A binder for this site on the PadR N-terminal domain, from a Bacillota transcription regulator, faces a mixed chemical problem. Exposed aromatic and aliphatic side chains offer surface to bury, but they lie among lysines, arginines and glutamates, whose charges need water or a partner.

Target sequence: MNCDEIVSGLILEFRRGTLIMVVLAQLNKPMYGYSLIKELEGKGISIEGNTLYPLLRRLESQGLLKSEWETDETKPRKYYIITEDGKLVYKKIKAHWEKFSQSINALMEVE

Starting nanobody, our initial reference: EVQLAESGGGLVEPGGSLRLSCAASGRTSNIIYMGWGRQAPGKQRELVATIDFDGDAYYVDSVKGRFTISRDNAKNTVYLQMNSLKPEDTAVYYCNAMIFERGEEDKYSWGQGTQVTVSS

This is the structural model for those sequences.
Amino acid sequence: MNCDEIVSGLILEFRRGTLIMVVLAQLNKPMYGYSLIKELEGKGISIEGNTLYPLLRRLESQGLLKSEWETDETKPRKYYIITEDGKLVYKKIKAHWEKFSQSINALMEVE
Amino acid sequence: EVQLAESGGGLVEPGGSLRLSCAASGRTSNIIYMGWGRQAPGKQRELVATIDFDGDAYYVDSVKGRFTISRDNAKNTVYLQMNSLKPEDTAVYYCNAMIFERGEEDKYSWGQGTQVTVSS
Repeated sequence: MNCDEIVSGLILEFRRGTLIMVVLAQLNKPMYGYSLIKELEGKGISIEGNTLYPLLRRLESQGLLKSEWETDETKPRKYYIITEDGKLVYKKIKAHWEKFSQSINALMEVE
Repeated sequence: EVQLAESGGGLVEPGGSLRLSCAASGRTSNIIYMGWGRQAPGKQRELVATIDFDGDAYYVDSVKGRFTISRDNAKNTVYLQMNSLKPEDTAVYYCNAMIFERGEEDKYSWGQGTQVTVSS
């Protein structure tokens, strides 16, 4: 079994588990889906459109995001922004993550 | 690649109806939005309607209440139901798709078009 292959798979698992938080965090300002992908990549988080767009649709159906069509010129694009309910949810999940990550770090430093 | 094939155009009298279809094939999993534009003789192409995967739709004001866009995700097909047609709706109608492709922001693919003629 290839160690690098195992590590790559585990890193992907970590990113999936936190993707919702980072998406909500970025959408405190309006963004197009492609712009969000580029922003995340610039911060070291790689994501494909066939993963991000379904996530955005699910978050919108849950009321955490809203979207609007922008019809600038002749090509419509959809931009997304966090809702008030989304901000509340984000605040709560961020607090849980901070507490959870402290616990994880403490457990990994066994001495 | 994504290929788009339109059908359903034709000649119709004012007040009549037509239903356009657009079947997508190829790398259809990359499609983010689908929609319709039109181009009348001597005029620039204009947006008509667009729809996302979940059925959220946008219409230009000139067709609101008369045209309905819908999609069948299982068939990768989008439809444009055009009711209460007017002579000013005469145009070539083009299907389009916005496609995600890494490294290319806002990539759009267009079909070959189908003629709609509204006249007495």

Residues are numbered sequentially along each chain, without an antibody scheme. All structures and binding changes come from a computational model, not from measurement.

## Mutant 1: positions 33, 51 and 100

Tyr33Phe (CDR1), Ile51Phe (CDR2) and Phe100His (CDR3) are flagged for a large predicted affinity loss. No reliable pose emerges. In the reference, binder Tyr33 lies against target Trp69 and Lys78 and hydrogen-bonds to the lysine's backbone, Ile51 grazes Trp69, and Phe100 covers target Ile37, Gly49 and Tyr53. Removing a hydroxyl, adding bulk or making a ring more polar could each be responsible.

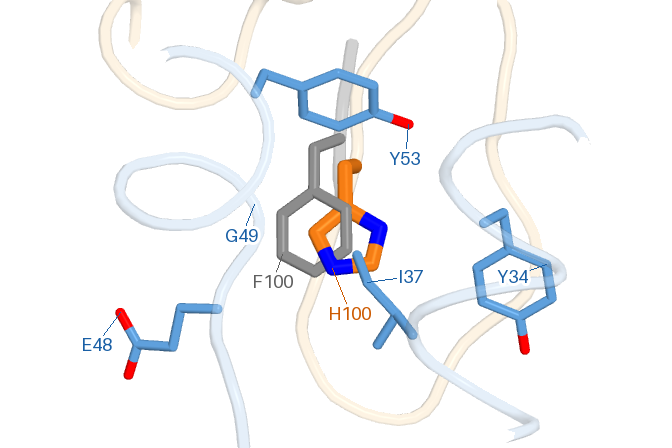
Phe100His beside target Tyr34, Ile37 and Tyr53, with the old side chain gray, the new one orange and target residues blue. In every panel, a dashed line is a polar contact in that particular model; the description keeps to bonds found in a majority of the models.

## Mutant 2: position 53

The CDR2 mutant Phe53Asp is predicted to bind about as tightly as the reference. Aspartate keeps the ring's contact with target Arg57 and adds a salt bridge, perhaps only repaying the cost of desolvating the charges. We keep phenylalanine.

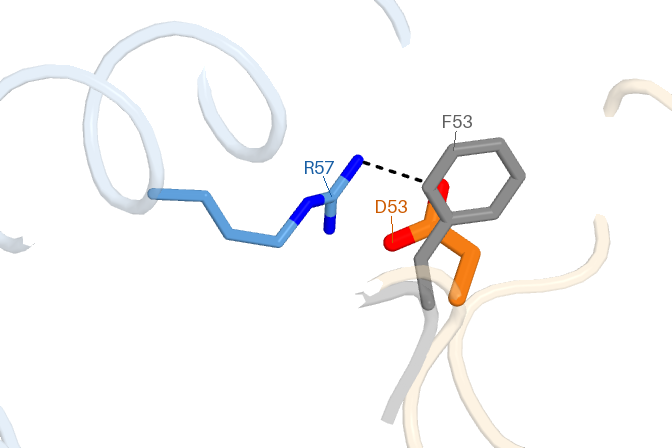
Phe53Asp beside target Arg57.

## Mutant 3: position 100

Versus the reference, Phe100Val in CDR3 is predicted to be the weaker binder. Valine still touches target Tyr53 but not Ile37 or Gly49, and binder Arg102 loses its bonds to target Glu41 and the Ile47 backbone. A short hydrophobic side chain apparently cannot span this patch.

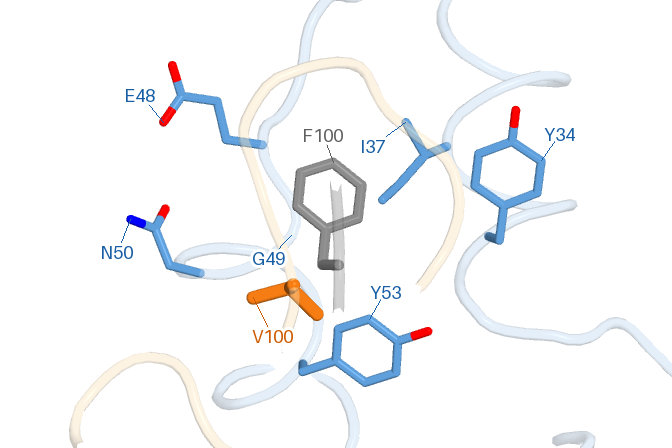
Phe100Val among target Ile37, Gly49 and Tyr53.

## Mutant 4: positions 51, 58 and 103

Ile51Leu and Tyr58Arg in CDR2, with Gly103Phe in CDR3, give a large predicted affinity loss. The model cannot place this mutant convincingly. Binder Tyr58 normally rests on target Trp69 and Thr71, whereas Ile51 and Gly103 only skim target Trp69 and Tyr34, respectively. Trading that ring for a charge is a plausible but unisolated cause.

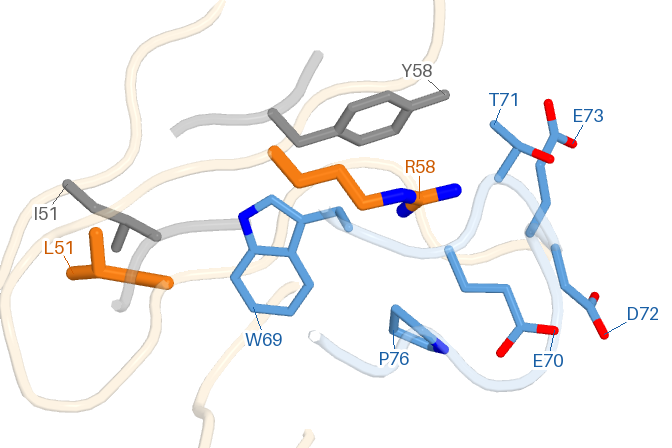
Tyr58Arg and Ile51Leu near target Trp69, Thr71 and Pro76.

## Mutant 5: positions 32, 98 and 105

Combining Ile32Asp (CDR1) with Met98Phe and Glu105Pro (CDR3) makes a weaker predicted binder than the reference. Binder Asp32 retains isoleucine's contact with target Tyr53, possibly burying a charge unfavorably. Phe98 meets target Tyr34, where methionine only brushed Tyr53. Pro105 gives up glutamate's contact with Tyr34, although binder Asp106 now touches and hydrogen-bonds to that residue. New contacts need not add up to a gain.

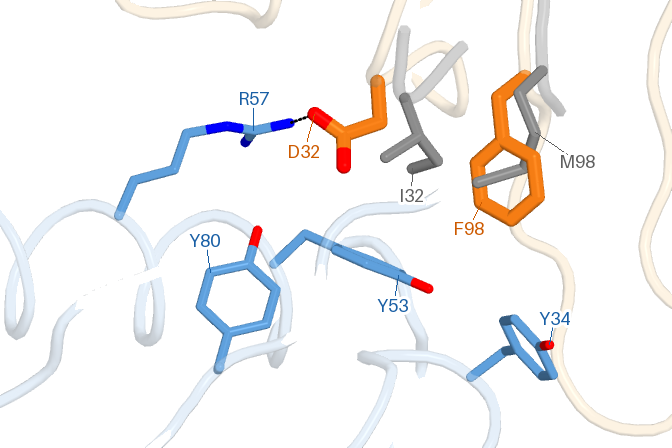
Ile32Asp and Met98Phe near target Tyr34, Tyr53 and Arg57.

## Mutant 6: position 106

Asp106Glu in CDR3 is flagged as probably neutral for predicted affinity. The longer acid preserves the salt bridge to target Arg77 and also reaches Tyr34. Binder Tyr58 gains a hydrogen bond to target Thr71, while binder Arg102 releases target Glu41 and Ile47. These changes may cancel, and aspartate stays.

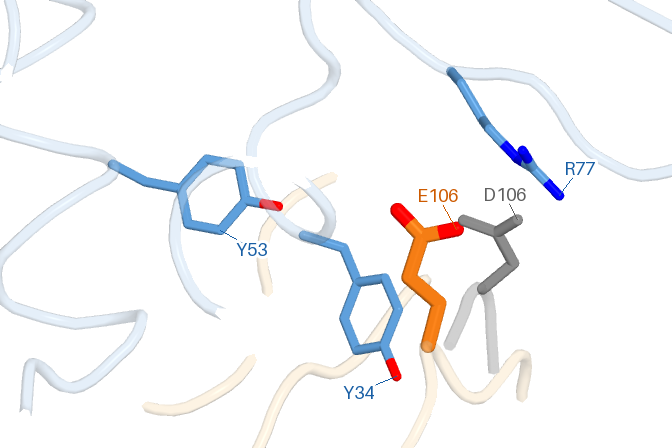
Asp106Glu with target Tyr34 and Arg77.

## Mutant 7: position 57

The CDR2 mutant Ala57Thr is predicted to bind far less tightly than the reference. No dependable pose is found, although the alanine makes only glancing contact with target Trp69. The contacts do not explain this; a branched side chain might disturb its neighbors in CDR2.

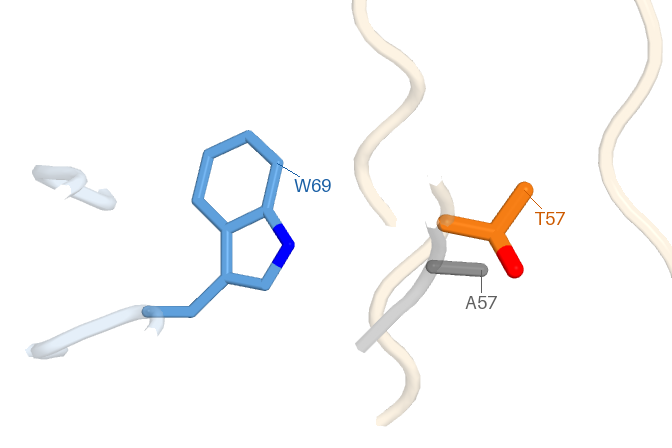
Ala57Thr near target Trp69.

## Mutant 8: positions 33, 52 and 102

Versus the reference, Tyr33Ser (CDR1), Asp52Gly (CDR2) and Arg102Tyr (CDR3) together make a much weaker predicted binder. Its placement is uncertain. The mutations remove a ring against target Trp69, an acid paired with target Lys78, and a base bridging target Glu41 and Glu48. Any of these losses could matter.

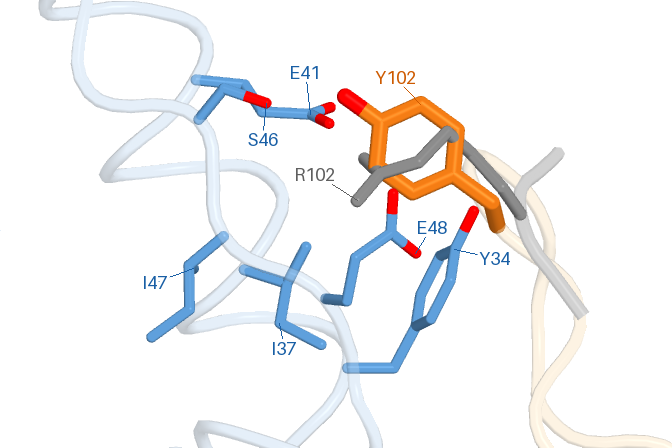
Arg102Tyr, overlaid on the reference pose, near target Glu41, Ile47 and Glu48.

## Mutant 9: positions 56, 57 and 108

Asp56Asn and Ala57Lys in CDR2, with Tyr108Asn in CDR3, lead to a steep drop in predicted affinity. No credible complex results. In the reference, binder Asp56 bonds to target Trp69 and Lys78, and Tyr108 touches target Lys75 and hydrogen-bonds to the Pro76 backbone. Given the threonine result, enlarging binder Ala57 might suffice to explain the loss.

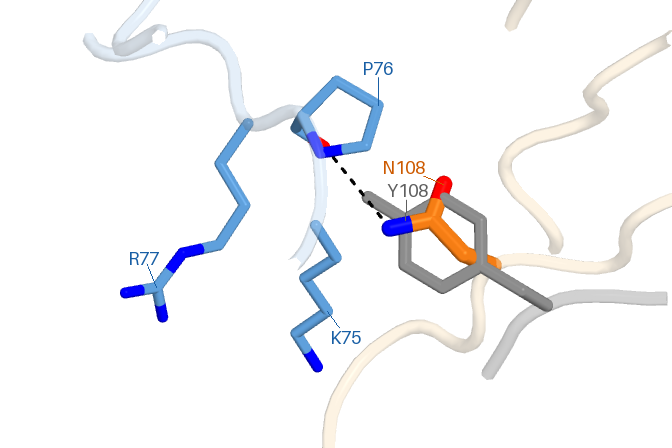
Tyr108Asn beside target Lys75, Pro76 and Arg77.

## Mutant 10: positions 101, 103 and 105

The CDR3 mutant carrying Glu101Asp, Gly103Asn and Glu105His is no different from the reference in predicted binding. Binder Asp101 comes just within reach of target Tyr34, Asn103 skims it as glycine did, and His105 takes over glutamate's contact with it. Binder Arg102 adds a backbone hydrogen bond to Tyr34. These positions seem tolerant of polar substitutions, but none is adopted.

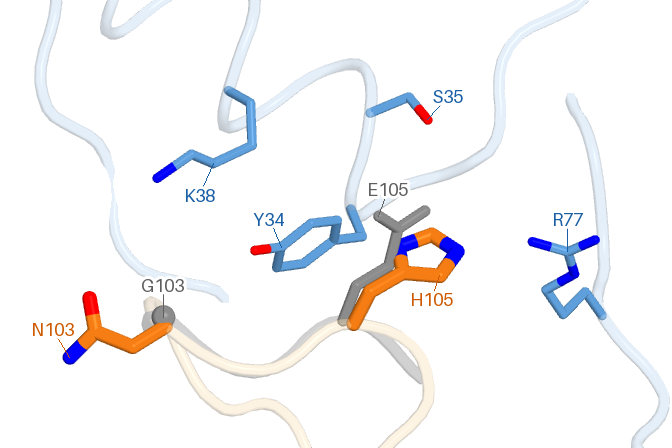
Glu105His and Gly103Asn near target Tyr34, Lys38 and Arg77.

## Mutant 11: positions 51, 106 and 108

Ile51Pro (CDR2), Asp106Asn and Tyr108Asn (both CDR3) are flagged for a large predicted loss. The pose is unresolved. Proline may distort the binder's strand, Asn106 lacks the charge that paired with target Arg77, and Asn108 lacks the ring that met target Lys75. Their effects cannot be separated.

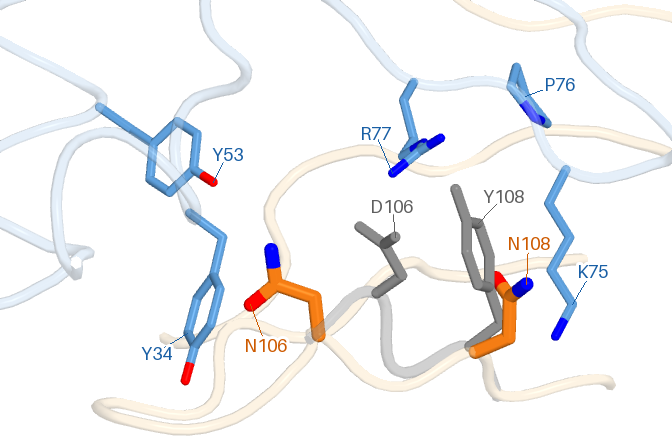
Tyr108Asn and Asp106Asn, overlaid on the reference pose, near target Lys75, Pro76 and Arg77.

## Mutant 12: position 108

The CDR3 mutant Tyr108Ile is predicted to bind more tightly and becomes the reference. Isoleucine gives up tyrosine's contact with target Lys75 and its hydrogen bond to Pro76, only brushing Thr74 and Pro76. Binder Met98 now meets Pro76 and binder Asp106 meets Lys75, so the gain may come from neighbors resettling. Binder Asp56 also ends up near the like charge of target Glu60.

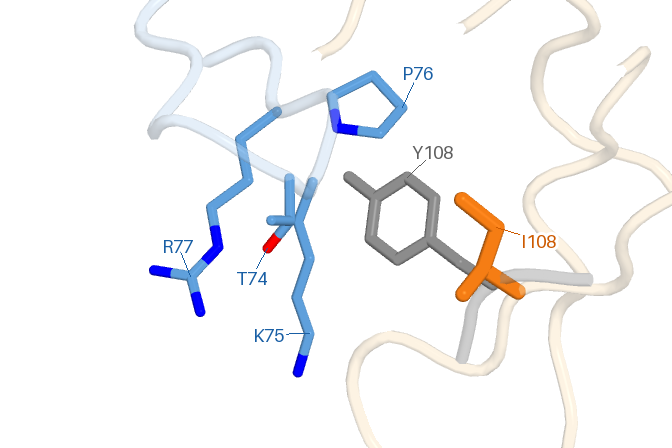
Tyr108Ile beside target Thr74, Lys75 and Pro76.

## Mutant 13: position 29

Versus the new reference, Ser29Asp in CDR1 is predicted to be an equally good binder. Either side chain sits at the rim, scarcely reaching target Asn50. Binder Asp56 is no longer close to target Glu60, without evident benefit. Serine stays.

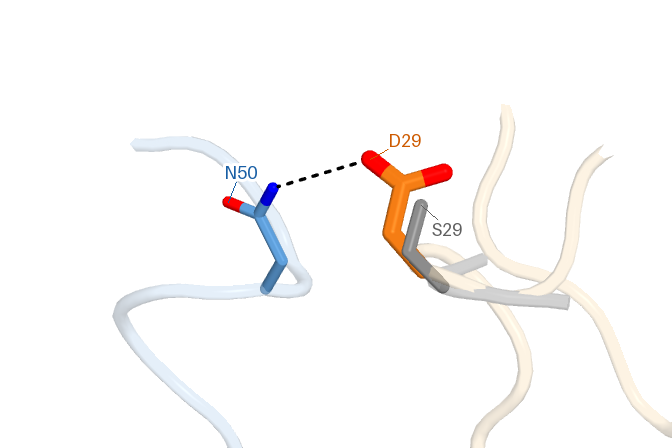
Ser29Asp near target Asn50.

## Mutant 14: position 50

Thr50Ile in CDR2 yields a predicted affinity loss. Both side chains lie against target Trp69 and Pro76, so the contacts leave this unexplained. Isoleucine may be too bulky, or threonine's hydroxyl may be useful.

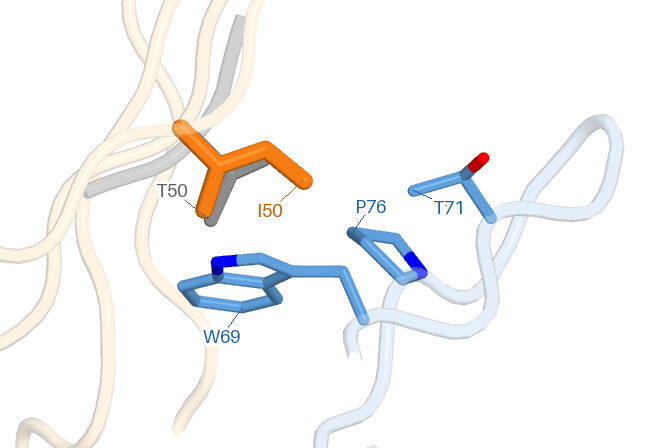
Thr50Ile against target Trp69 and Pro76.

## Mutant 15: positions 56, 103 and 108

Asp56Ser (CDR2), Gly103Asp and Ile108Tyr (both CDR3) make a stronger predicted binder, which becomes the reference. Binder Ser56 replaces a salt bridge to target Lys78 with a hydrogen bond and carries no charge to repel target Glu60. Asp103 only grazes target Tyr34, losing glycine's backbone hydrogen bond, while the restored Tyr108 meets target Lys75 again.

Elsewhere, binder Tyr33 shifts from target Pro76 to Arg77 and regains its bond to the Lys78 backbone. Target Arg57 loses binder Asp54 but gains a backbone hydrogen bond with binder Ile32. Less crowding of acids in CDR2 may help, though no mutation earns the credit alone.

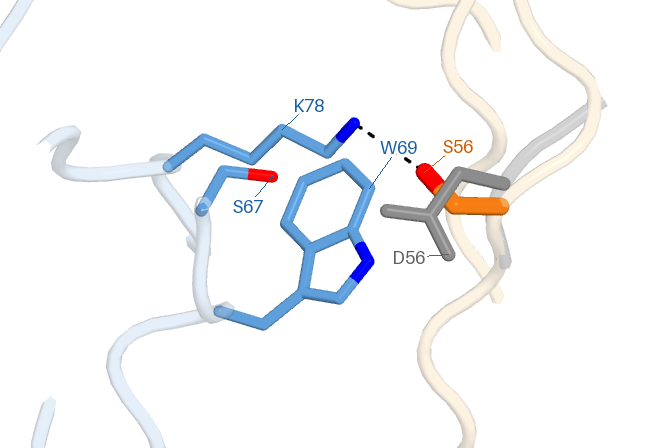
Asp56Ser near target Ser67, Trp69 and Lys78.

## Mutant 16: position 100

Phe100Gly in CDR3 is flagged for a large predicted affinity loss. The ring, by now against target Tyr34, Ile37 and Gly49, gives way to a residue with no lasting contact. Binder Arg102 loses hydrogen bonds to target Tyr34 and Ile47 and finds Ser46 instead. As with valine, the ring appears to both fill the patch and position the loop.

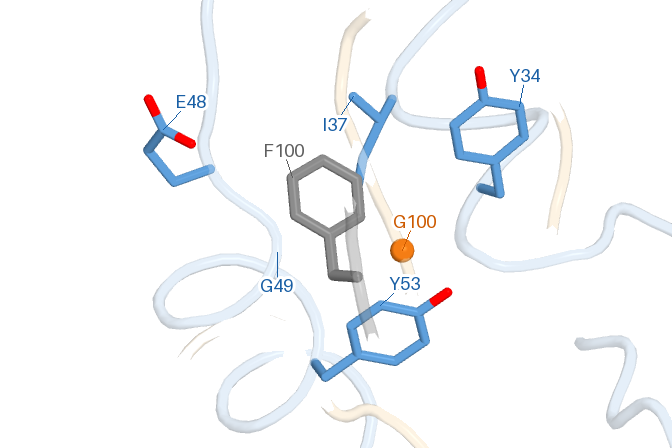
Phe100Gly among target Tyr34, Ile37 and Gly49.

## Mutant 17: positions 33, 50 and 103

The mutant with Tyr33Gln (CDR1), Thr50Ile (CDR2) and Asp103Glu (CDR3) is predicted to bind far less tightly than the reference. It has no trustworthy pose. Glutamine removes the ring lying against target Trp69, Arg77 and Lys78, while position 103 was only marginally in contact with target Tyr34. Thr50Ile, beside Trp69, was already unfavorable alone, so the tyrosine's share is uncertain.

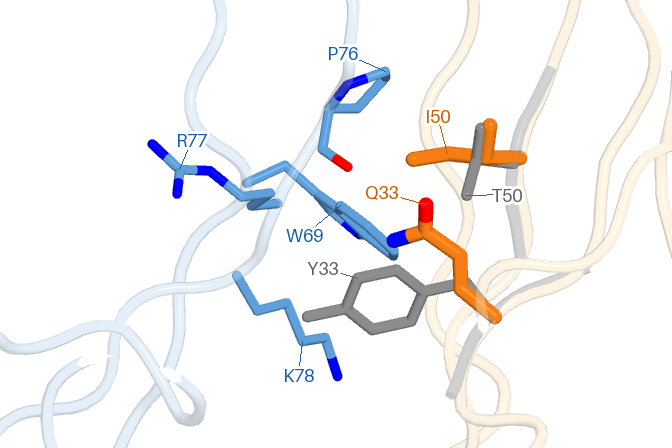
Tyr33Gln and Thr50Ile, overlaid on the reference pose, near target Trp69, Arg77 and Lys78.

## What the target wants

The best design is mutant 15: EVQLAESGGGLVEPGGSLRLSCAASGRTSNIIYMGWGRQAPGKQRELVATIDFDGSAYYVDSVKGRFTISRDNAKNTVYLQMNSLKPEDTAVYYCNAMIFERDEEDKYSWGQGTQVTVSS

It differs from the start only by Asp56Ser and Gly103Asp, since position 108 has returned to tyrosine. Its modelled interface is confident, and its predicted binding is far better than the start's.

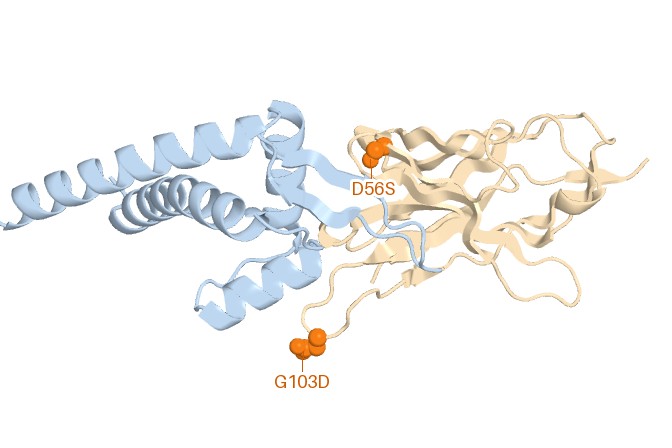
The final complex, with the target pale blue, the binder pale orange and side chains that differ from the start as orange spheres.

The predictions favor a large hydrophobic ring at binder position 100, covering target Tyr34, Ile37 and Gly49. Around target Trp69, they favor keeping binder Thr50, Ala57, Tyr33 and Tyr58, although the tyrosines were changed only in combinations.

The preferred model also matches charges locally: binder Asp52 with target Arg57 and Lys78, binder Asp54 with Lys78, binder Glu105 and Asp106 with target Arg77, and binder Arg102 with target Glu41 and Glu48. Neutral serine appears to suit binder position 56, though Asp54 now lies near target Glu60. Binder positions 29, 53 and 108 allow some latitude, and either acid serves at 106.

The predictions argue against shrinking binder Phe100, enlarging Ala57 or putting isoleucine at position 50, and against assuming that an extra salt bridge will strengthen binding.